Designing a minibinder for a YbgC/FadM family acyl-CoA thioesterase

The target is a YbgC/FadM family acyl-CoA thioesterase from Alphaproteobacteria.

Target sequence: MPVRIYYEDTDLSGVVYHANYLRFMERGRSEYFRCAGIARLASLDGPEPTAWTLRKVALEYFRPARLDDLVTVRTRCIALTGARMVAEQAIHARGELLVQGQVEACIMTRKSVQRFPARNCGYPKS

Starting binder: SNQLVKDLILLLVIMINNEDIKEEGEKGADDMIAYLKEQGDYEMVKKAKKAVKMSVEEARKFLGLQ

Modelled complex:
């Protein structure tokens, strides 16, 4: 999933502000689900919307993205147990790995938003 | 909902069809099937067992997704 870096993505140092990589990665997960034909997992617009919510993020930063870079976000689901999903994500530009890590997410429904089970979130009961 | 369960089954099929993470997908499928048995949803157990042996495109059609 390609992302062009604009001024709004960068800080005063001229590189992408580290929190914006999480935004790019979240878009990457949404496109992964959309391309797989399971876009409902990322949508809040349905009659009973379900969303993945982040539980853990572990990122390693190797090189910054800069203004005008065209970065590529790669996403792959590598574990799904209960309603807990682990995705491996990486961001590349100019043939180089910039950022990589793992994202652990859980399914939340509106009925379960106030309660976040540690290991067994989001299995549909109905 | 049944739709959410079908979406999760398709995600497991995607993992099973990727050789690098096939075992993780199979473990997740076993977990899902055990969950569905506990819920008494034996029709979805049959669908899950069938779908995990399919290609991604076949499973998508079989589960009625898209």
């Amino acid at each position: 999933m390609p992302v062009r870096i604009y001024y709004e993505d960068t800080d005063l140092s001229g590189v992408v502000y580290h929190a914006n990589y999480l935004r790019f990665m979240e878009r990457g997960r949404s496109e992964y689900f959309r391309c797989a034909g399971i876009a409902r997992l990322a949508s809040l617009d349905g009659p009973e919307p379900t969303a993945w919510t982040l539980r853990k993020v572990a990122l390693e930063y190797f090189r910054p993205a800069r203004l005008d870079d065209l970065v590529t976000v790669r996403t792959r689901c590598i574990a799904l147990t209960g309603a807990r999903m682990v995705a491996e994500q990486a961001i590349h530009a100019r043939g180089e790995l910039l950022v990589q890590g793992q994202v652990e997410a859980c399914i939340m429904t509106r009925k379960s938003v106030q309660r976040f089970p540690a290991r067994n979130c989001g299995y549909p009961k109905s | 909902s049944n739709q959410l369960v079908k979406d999760l089954i398709l995600l497991l099929v995607i993992m099973i069809n990727n050789e690098d993470i096939k075992e993780e997908g199979e473990k997740g499928a076993d977990d899902m099937i055990a969950y569905l048995k506990e819920q008494g949803d034996y029709e979805m157990v049959k669908k899950a067992k069938k779908a995990v042996k399919m290609s991604v495109e076949e499973a998508r059609k079989f589960l009625g997704l898209q």

All structures and binding outcomes here are predictions from modeled interfaces, not measurements.

What does V5A/R60E do to the starting binder, our initial template? It is expected to reduce affinity. The candidate shrinks a side chain in helix 1 and reverses a charge in helix 4. Neither it nor the template docks convincingly, so contacts cannot explain the decline.

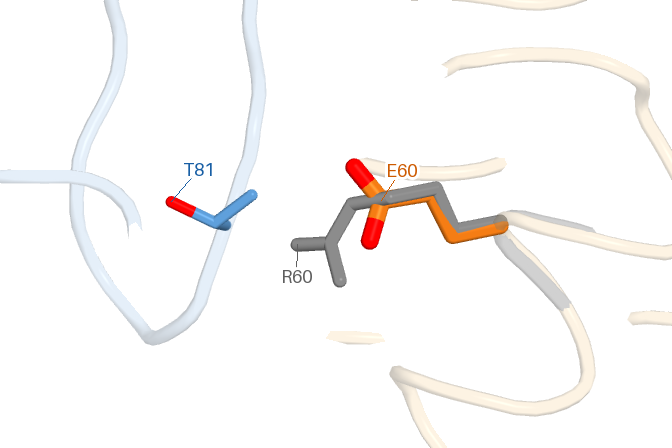
R60E near target T81, with the old binder laid onto the new pose; in close-ups the old side chain is gray, the new one orange and target residues blue. Throughout, dashed lines are the polar contacts of just the one model drawn; the text counts only contacts that most of the models share.

How does D7T, in the binder's helix 1, compare? Affinity is expected to fall. Threonine removes a negative charge and adds a branch next to the backbone, but without a reliable binding mode the cause is unclear.

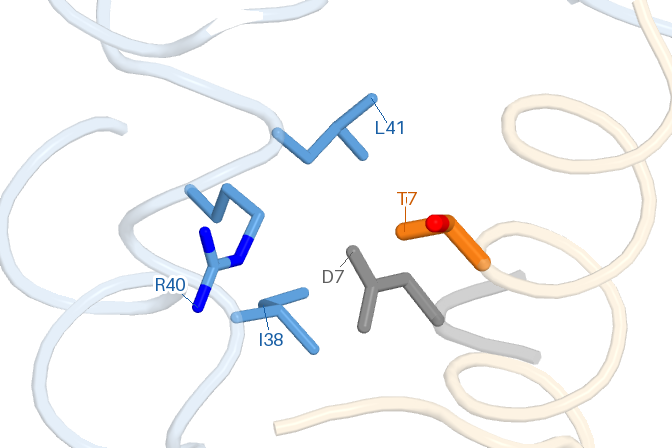
D7T with target I38, R40 and L41.

What about S55T, in a binder loop? Predicted affinity stays about the same. T55 has no consistent contact with the target, which may be why an extra methyl group matters little. The template is unchanged.

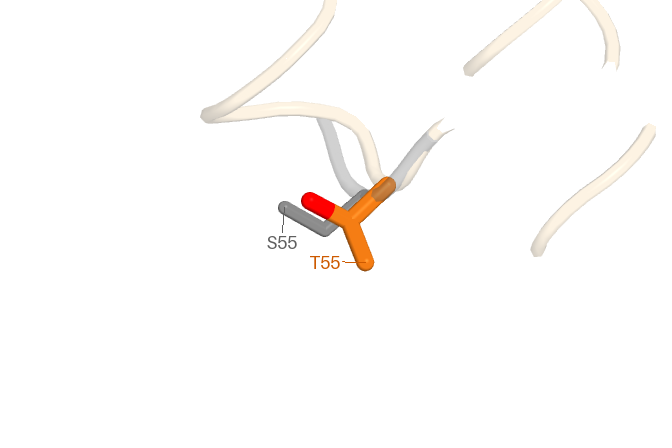
S55T, with no target residue close enough to draw.

What follows from L8I/E24M? The pair is expected to reduce affinity. It reshapes a hydrophobic side chain in the binder's helix 1 and replaces an acid in helix 2. Docking remains uncertain, and the two effects cannot be separated.

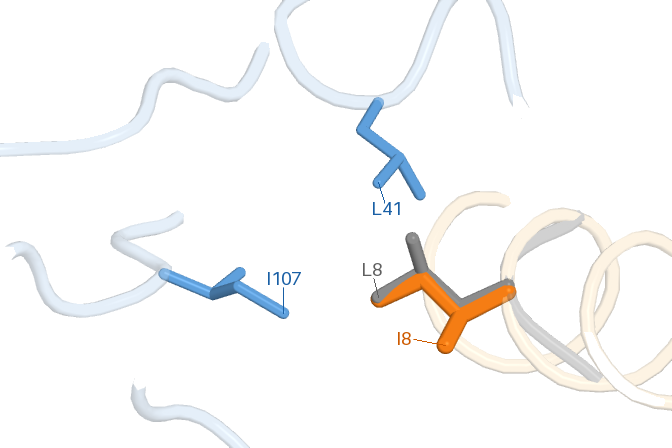
L8I near target L41 and I107, with the old binder laid onto the new pose.

How does L4M/Q66D fare? Lower affinity is predicted. Methionine keeps binder position 4, in helix 1, nonpolar, while aspartate adds an acid at the chain's end. There is still no dependable interface to interpret.

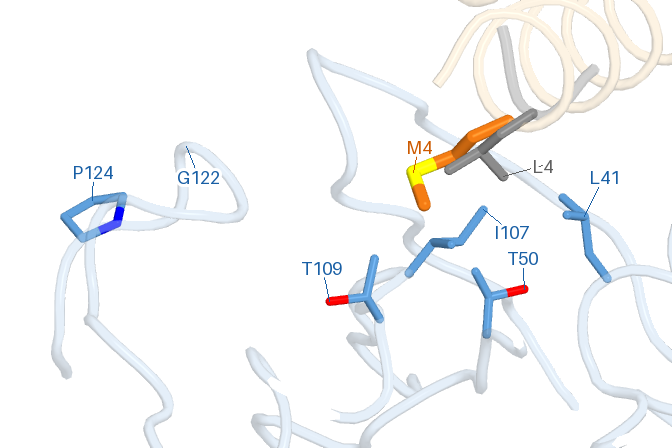
L4M with target L41, T50, I107 and P124.

What is the effect of L10F/G28Y? This candidate is expected to reduce affinity. Aromatic rings in the binder's helices 1 and 2 offer more surface for packing, yet no clear binding mode emerges.

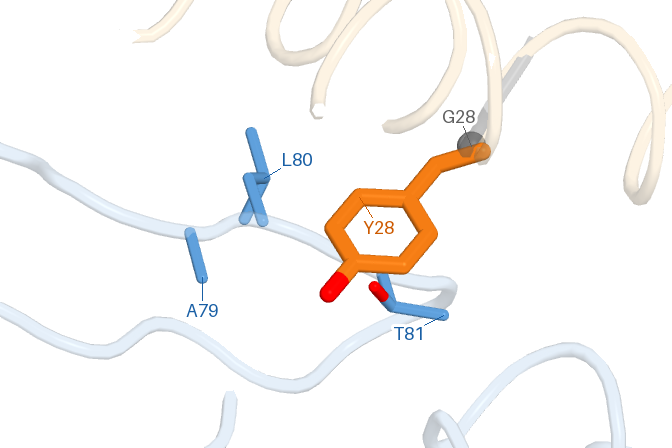
G28Y near target A79, L80 and T81, with the old binder laid onto the new pose.

What happens with L4E/L8E? Affinity is expected to drop. Neighboring leucines on one face of the binder's helix 1 become acids. Losing hydrophobic surface could be costly, although the uncertain placement leaves that a guess.

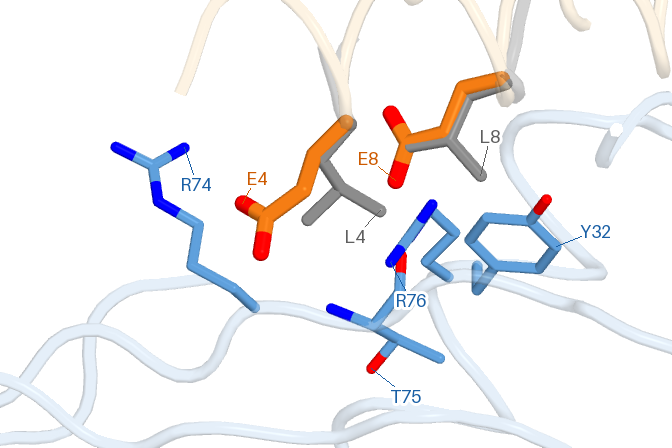
L4E/L8E near target Y32, R74, T75 and R76, with the old binder laid onto the new pose.

What does L4K do? It is expected to enhance affinity greatly. Where the leucine version had no well-defined placement, binder K4 hydrogen bonds to target T50 and to the backbones of S43 and E48, and rests against R40, T50 and P124. Lysine's amino group can donate hydrogen bonds to backbone carbonyls while its hydrocarbon stem packs. The methionine and glutamate tried here, each alongside another change, lack such a donor. K4 therefore seems to anchor helix 1, and this candidate becomes the template.

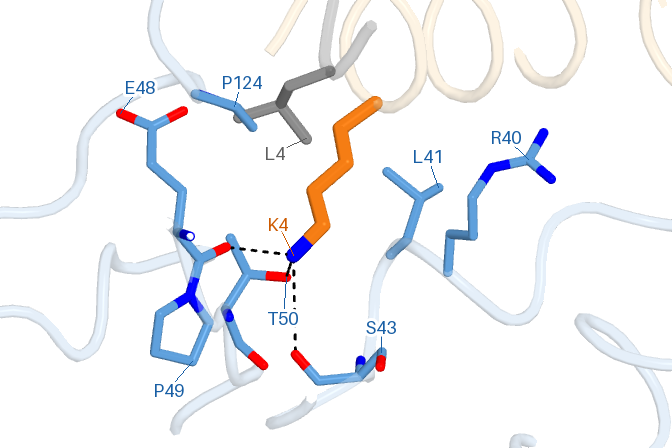
L4K with target R40, S43, E48, T50 and P124.

How does V5I/N18Q compare with this template? A large gain in affinity is predicted. In the binder's helix 1, V5 lay against target S126, and the larger I5 also reaches P124. In the following loop, N18 only grazed target R76, whereas the longer Q18 packs against it and forms a hydrogen bond. Binder E24 also gains contact with target A79, while K4 loses its contact with target R40. Extra reach plausibly helps at both sites, but neither change is tested alone. Both are carried forward.

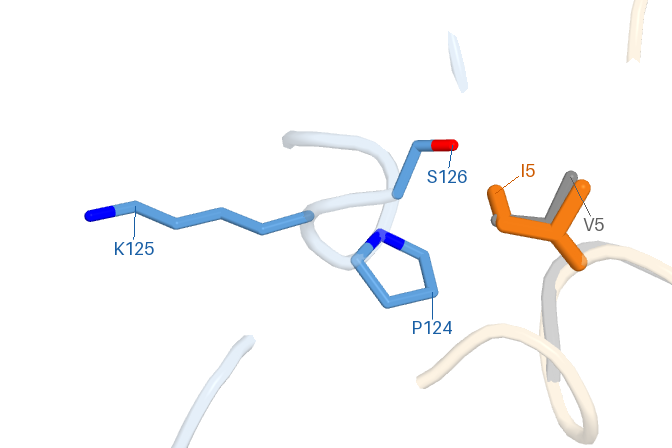
V5I with target P124, K125 and S126.

What about D31E/Y35E, both in the binder's helix 2? These changes are expected to reduce affinity sharply. Binder D31 hydrogen bonded to target Y123 and the backbone of G82; E31 keeps only the packing against target T81. Binder Y35 hydrogen bonded to the backbones of target Y123 and P124; E35 merely leans on Y123. The longer acid at 31 may overshoot its partners, and a carboxylate at 35 cannot donate a hydrogen bond as tyrosine's hydroxyl does.

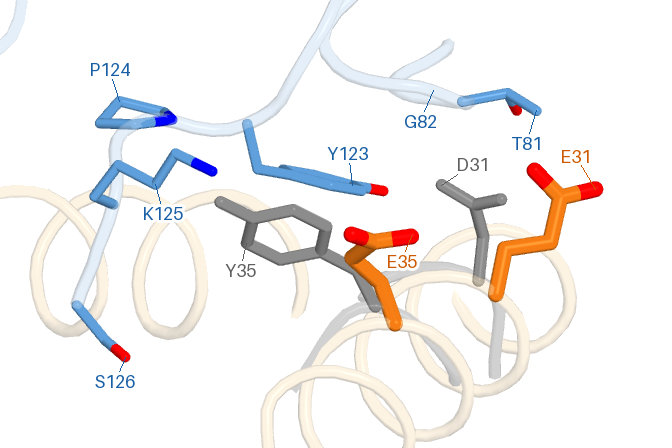
D31E/Y35E with target T81, G82, Y123 and P124.

What comes of L11Y/Y35M? Predicted affinity falls steeply, and the binder no longer docks reliably. In the template, L11 of helix 1 nestles among target Y32, I38, C77 and L80. Tyrosine may be too bulky or polar for that largely hydrophobic patch. Methionine at binder position 35 also removes the hydroxyl suited to bonding with the target backbone, so either change could be responsible.

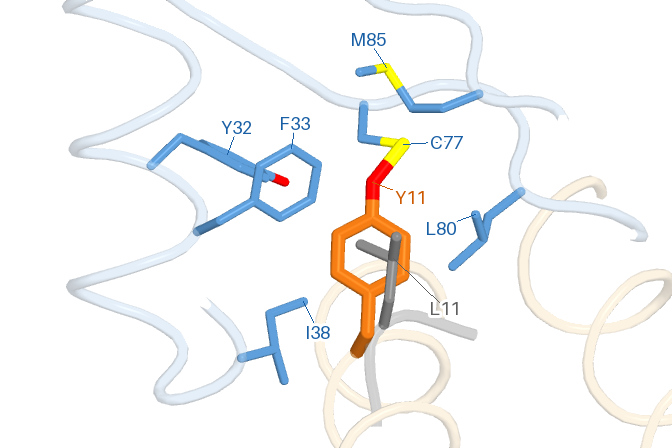
L11Y with target Y32, I38, C77 and L80.

How does L36F, in the binder's helix 2, perform? It is expected to reduce affinity. Binder L36 just brushed target S126, and F36 makes no lasting contact. Elsewhere, packing is lost between binder L8 and target I107 and between binder Q18 and target R76, and binder Y35 loses its hydrogen bond to target P124. The ring may disturb the binder's own packing while adding nothing to the interface.

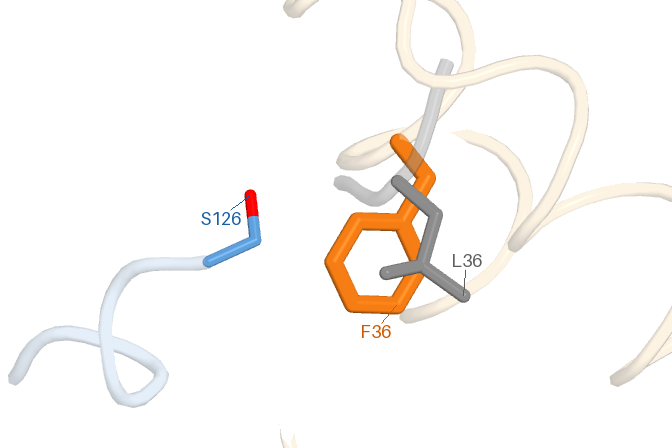
L36F with target S126.

What does L8K/L36H bring? Much lower affinity is predicted, with no convincing placement. The template's L8, in helix 1, is surrounded by target L41, L80, I107, Y123 and P124. Burying a charge among those side chains is probably costly. Binder position 36 is peripheral, but since L36F alone lowers predicted affinity, L36H may contribute too.

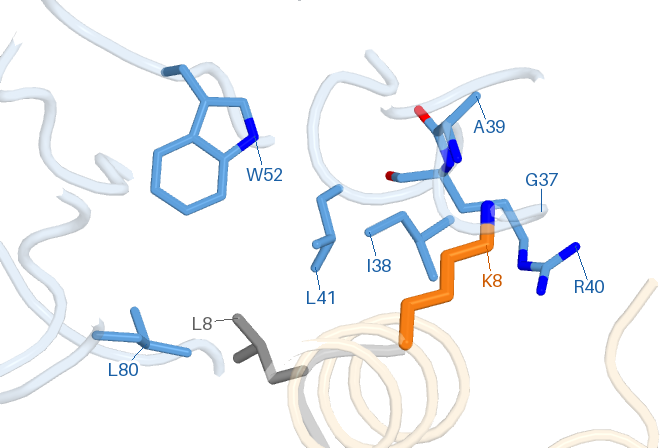
L8K near target I38, L41, W52 and L80, with the variant laid onto the earlier design's pose.

What is the result of D20V/D31T? The pair is expected to reduce affinity greatly, and docking becomes uncertain. D20, in a binder loop, formed a salt bridge with target R76, which valine cannot do. Threonine at binder position 31 lacks the carboxylate that engaged target G82 and Y123. Both the longer glutamate and the neutral threonine appear in poorer candidates, hinting that aspartate's length and charge suit this site, though neither is tested alone.

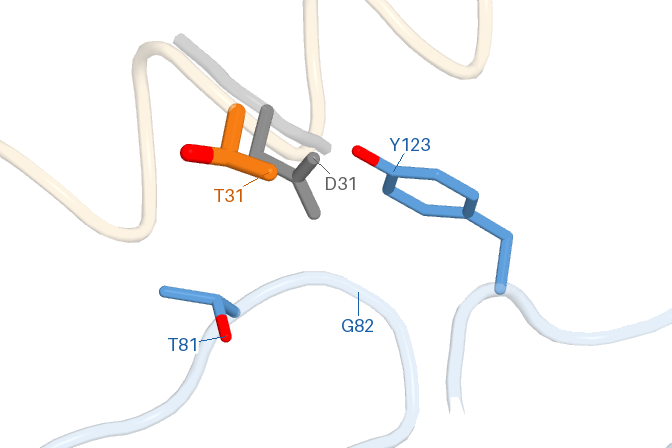
D31T with target T81, G82 and Y123.

How does M15Y/R60V turn out? Affinity is expected to fall far below the template's, again without a clear binding mode. M15, in the binder's helix 1, lay along the target strand at C77, I78 and A79, where a rigid ring may not fit. In helix 4, valine removes the side chain that hydrogen bonded to the backbone of target A36. Their shares of the loss are unknown.

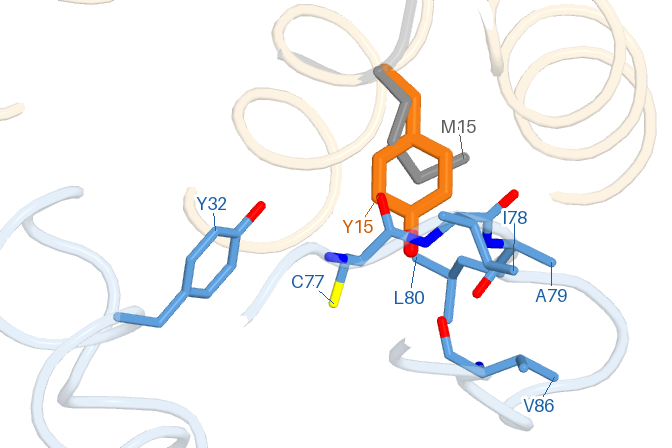
M15Y near target C77, I78 and A79, with the variant laid onto the earlier design's pose.

What about M15I/E26R? This candidate is expected to enhance affinity. Binder I15 touches the same target residues as methionine did: C77, I78 and A79. Position 26, in the binder's helix 2, has no persistent target contact before or after. Binder L8 loses contact with target I107, and binder L11 with target Y32, so the contacts do not explain the gain. A compact, less flexible isoleucine may suit the strand, or the charge reversal may help indirectly. Both changes enter the template.

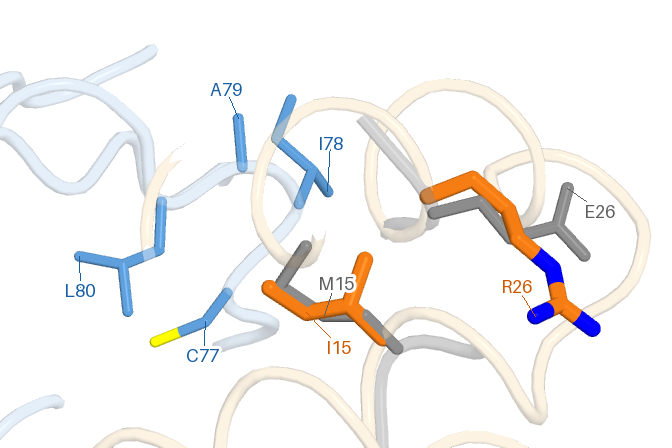
M15I/E26R with target C77, I78, A79 and L80.

What happens with L12F, in the binder's helix 1? A large reduction in affinity is expected. L12 packed against target L80, and F12 adds target Y123. New contacts also link binder I5 to target K125, and binder D7 and Q18 to the backbones of target R40 and C77, respectively. However, binder L8 loses target L80 and P124, and binder I21 loses target R76. The ring probably crowds neighboring L8, costing more than the new contacts repay.

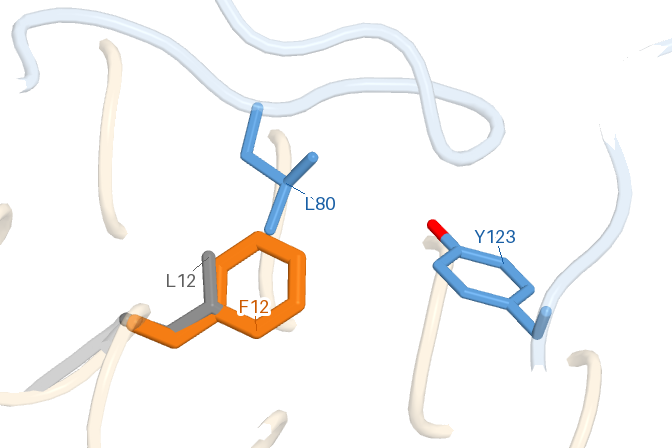
L12F with target L80 and Y123.

What does I5H do? It is expected to reduce affinity markedly. Binder I5 rested on target P124 and S126, but H5 holds no stable contact and the binder shifts. The binder's S1 loses its backbone hydrogen bond with target K125, Q3 leaves target R40, and K4 loses its bond to target S43. Binder K4 and D7 now touch target I107, and D7 bonds to the backbone of target A39. A polar ring seems a poor substitute for an aliphatic side chain against proline.

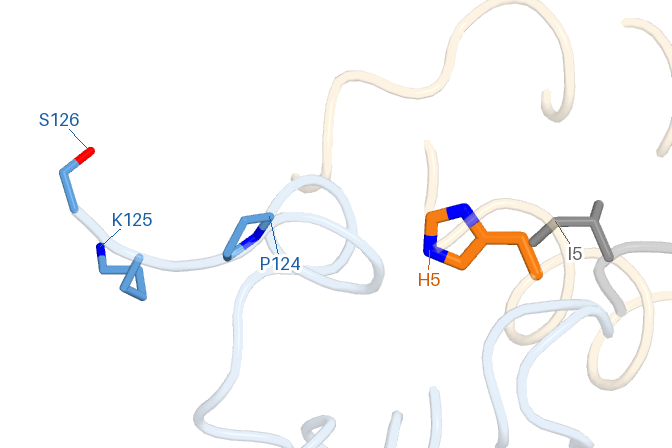
I5H with target P124, K125 and S126.

The best design overall carries L4K/V5I/M15I/N18Q/E26R. It has a confidently modeled interface and far higher predicted affinity than the starting binder.

Final binder: SNQKIKDLILLLVIIINQEDIKEEGRKGADDMIAYLKEQGDYEMVKKAKKAVKMSVEEARKFLGLQ

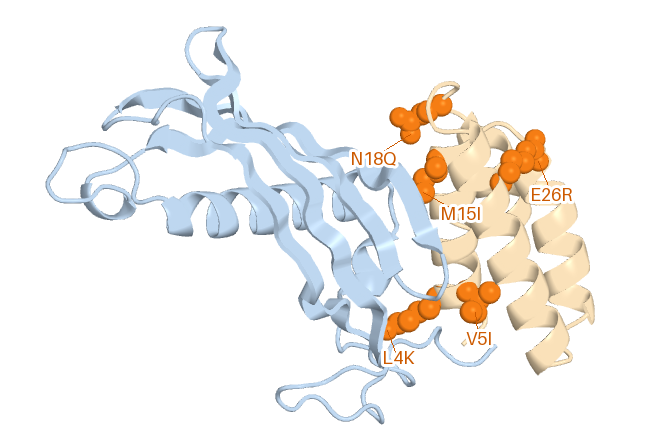
The whole final complex, with the target pale blue, the binder pale orange and side chains that differ from the start as orange spheres.

What does this target want from a binder? The predictions favor a helix anchored by lysine at position 4, hydrogen bonding to target S43, E48 and T50. This is the clearest gain from a single change. Along that helix they favor medium-sized aliphatic side chains: binder I5 against target P124, L8 among target L41, W52, L80, Y123 and P124, L11 against target I38 and C77, L12 against target L80, and I15 along target C77 to A79.

Around this core, the models favor well-matched polar groups. Binder D7 and D20 form salt bridges with target R40 and R76, respectively, and binder Q18 also hydrogen bonds to R76. A short acid at binder position 31 reaches the backbone of target G82, tyrosine at 35 bonds to the backbones of target Y123 and P124, and arginine at 60 bonds to that of target A36. Most of these preferences rest on paired changes, so they are less certain.

The predictions argue against histidine at binder position 5 and phenylalanine at 12 or 36. More tentatively, they disfavor a charge at 8, tyrosine at 11 or 15, and replacing D20, D31, Y35 or R60. Overall, they favor snug aliphatic packing and well-placed hydrogen bonds over added bulk.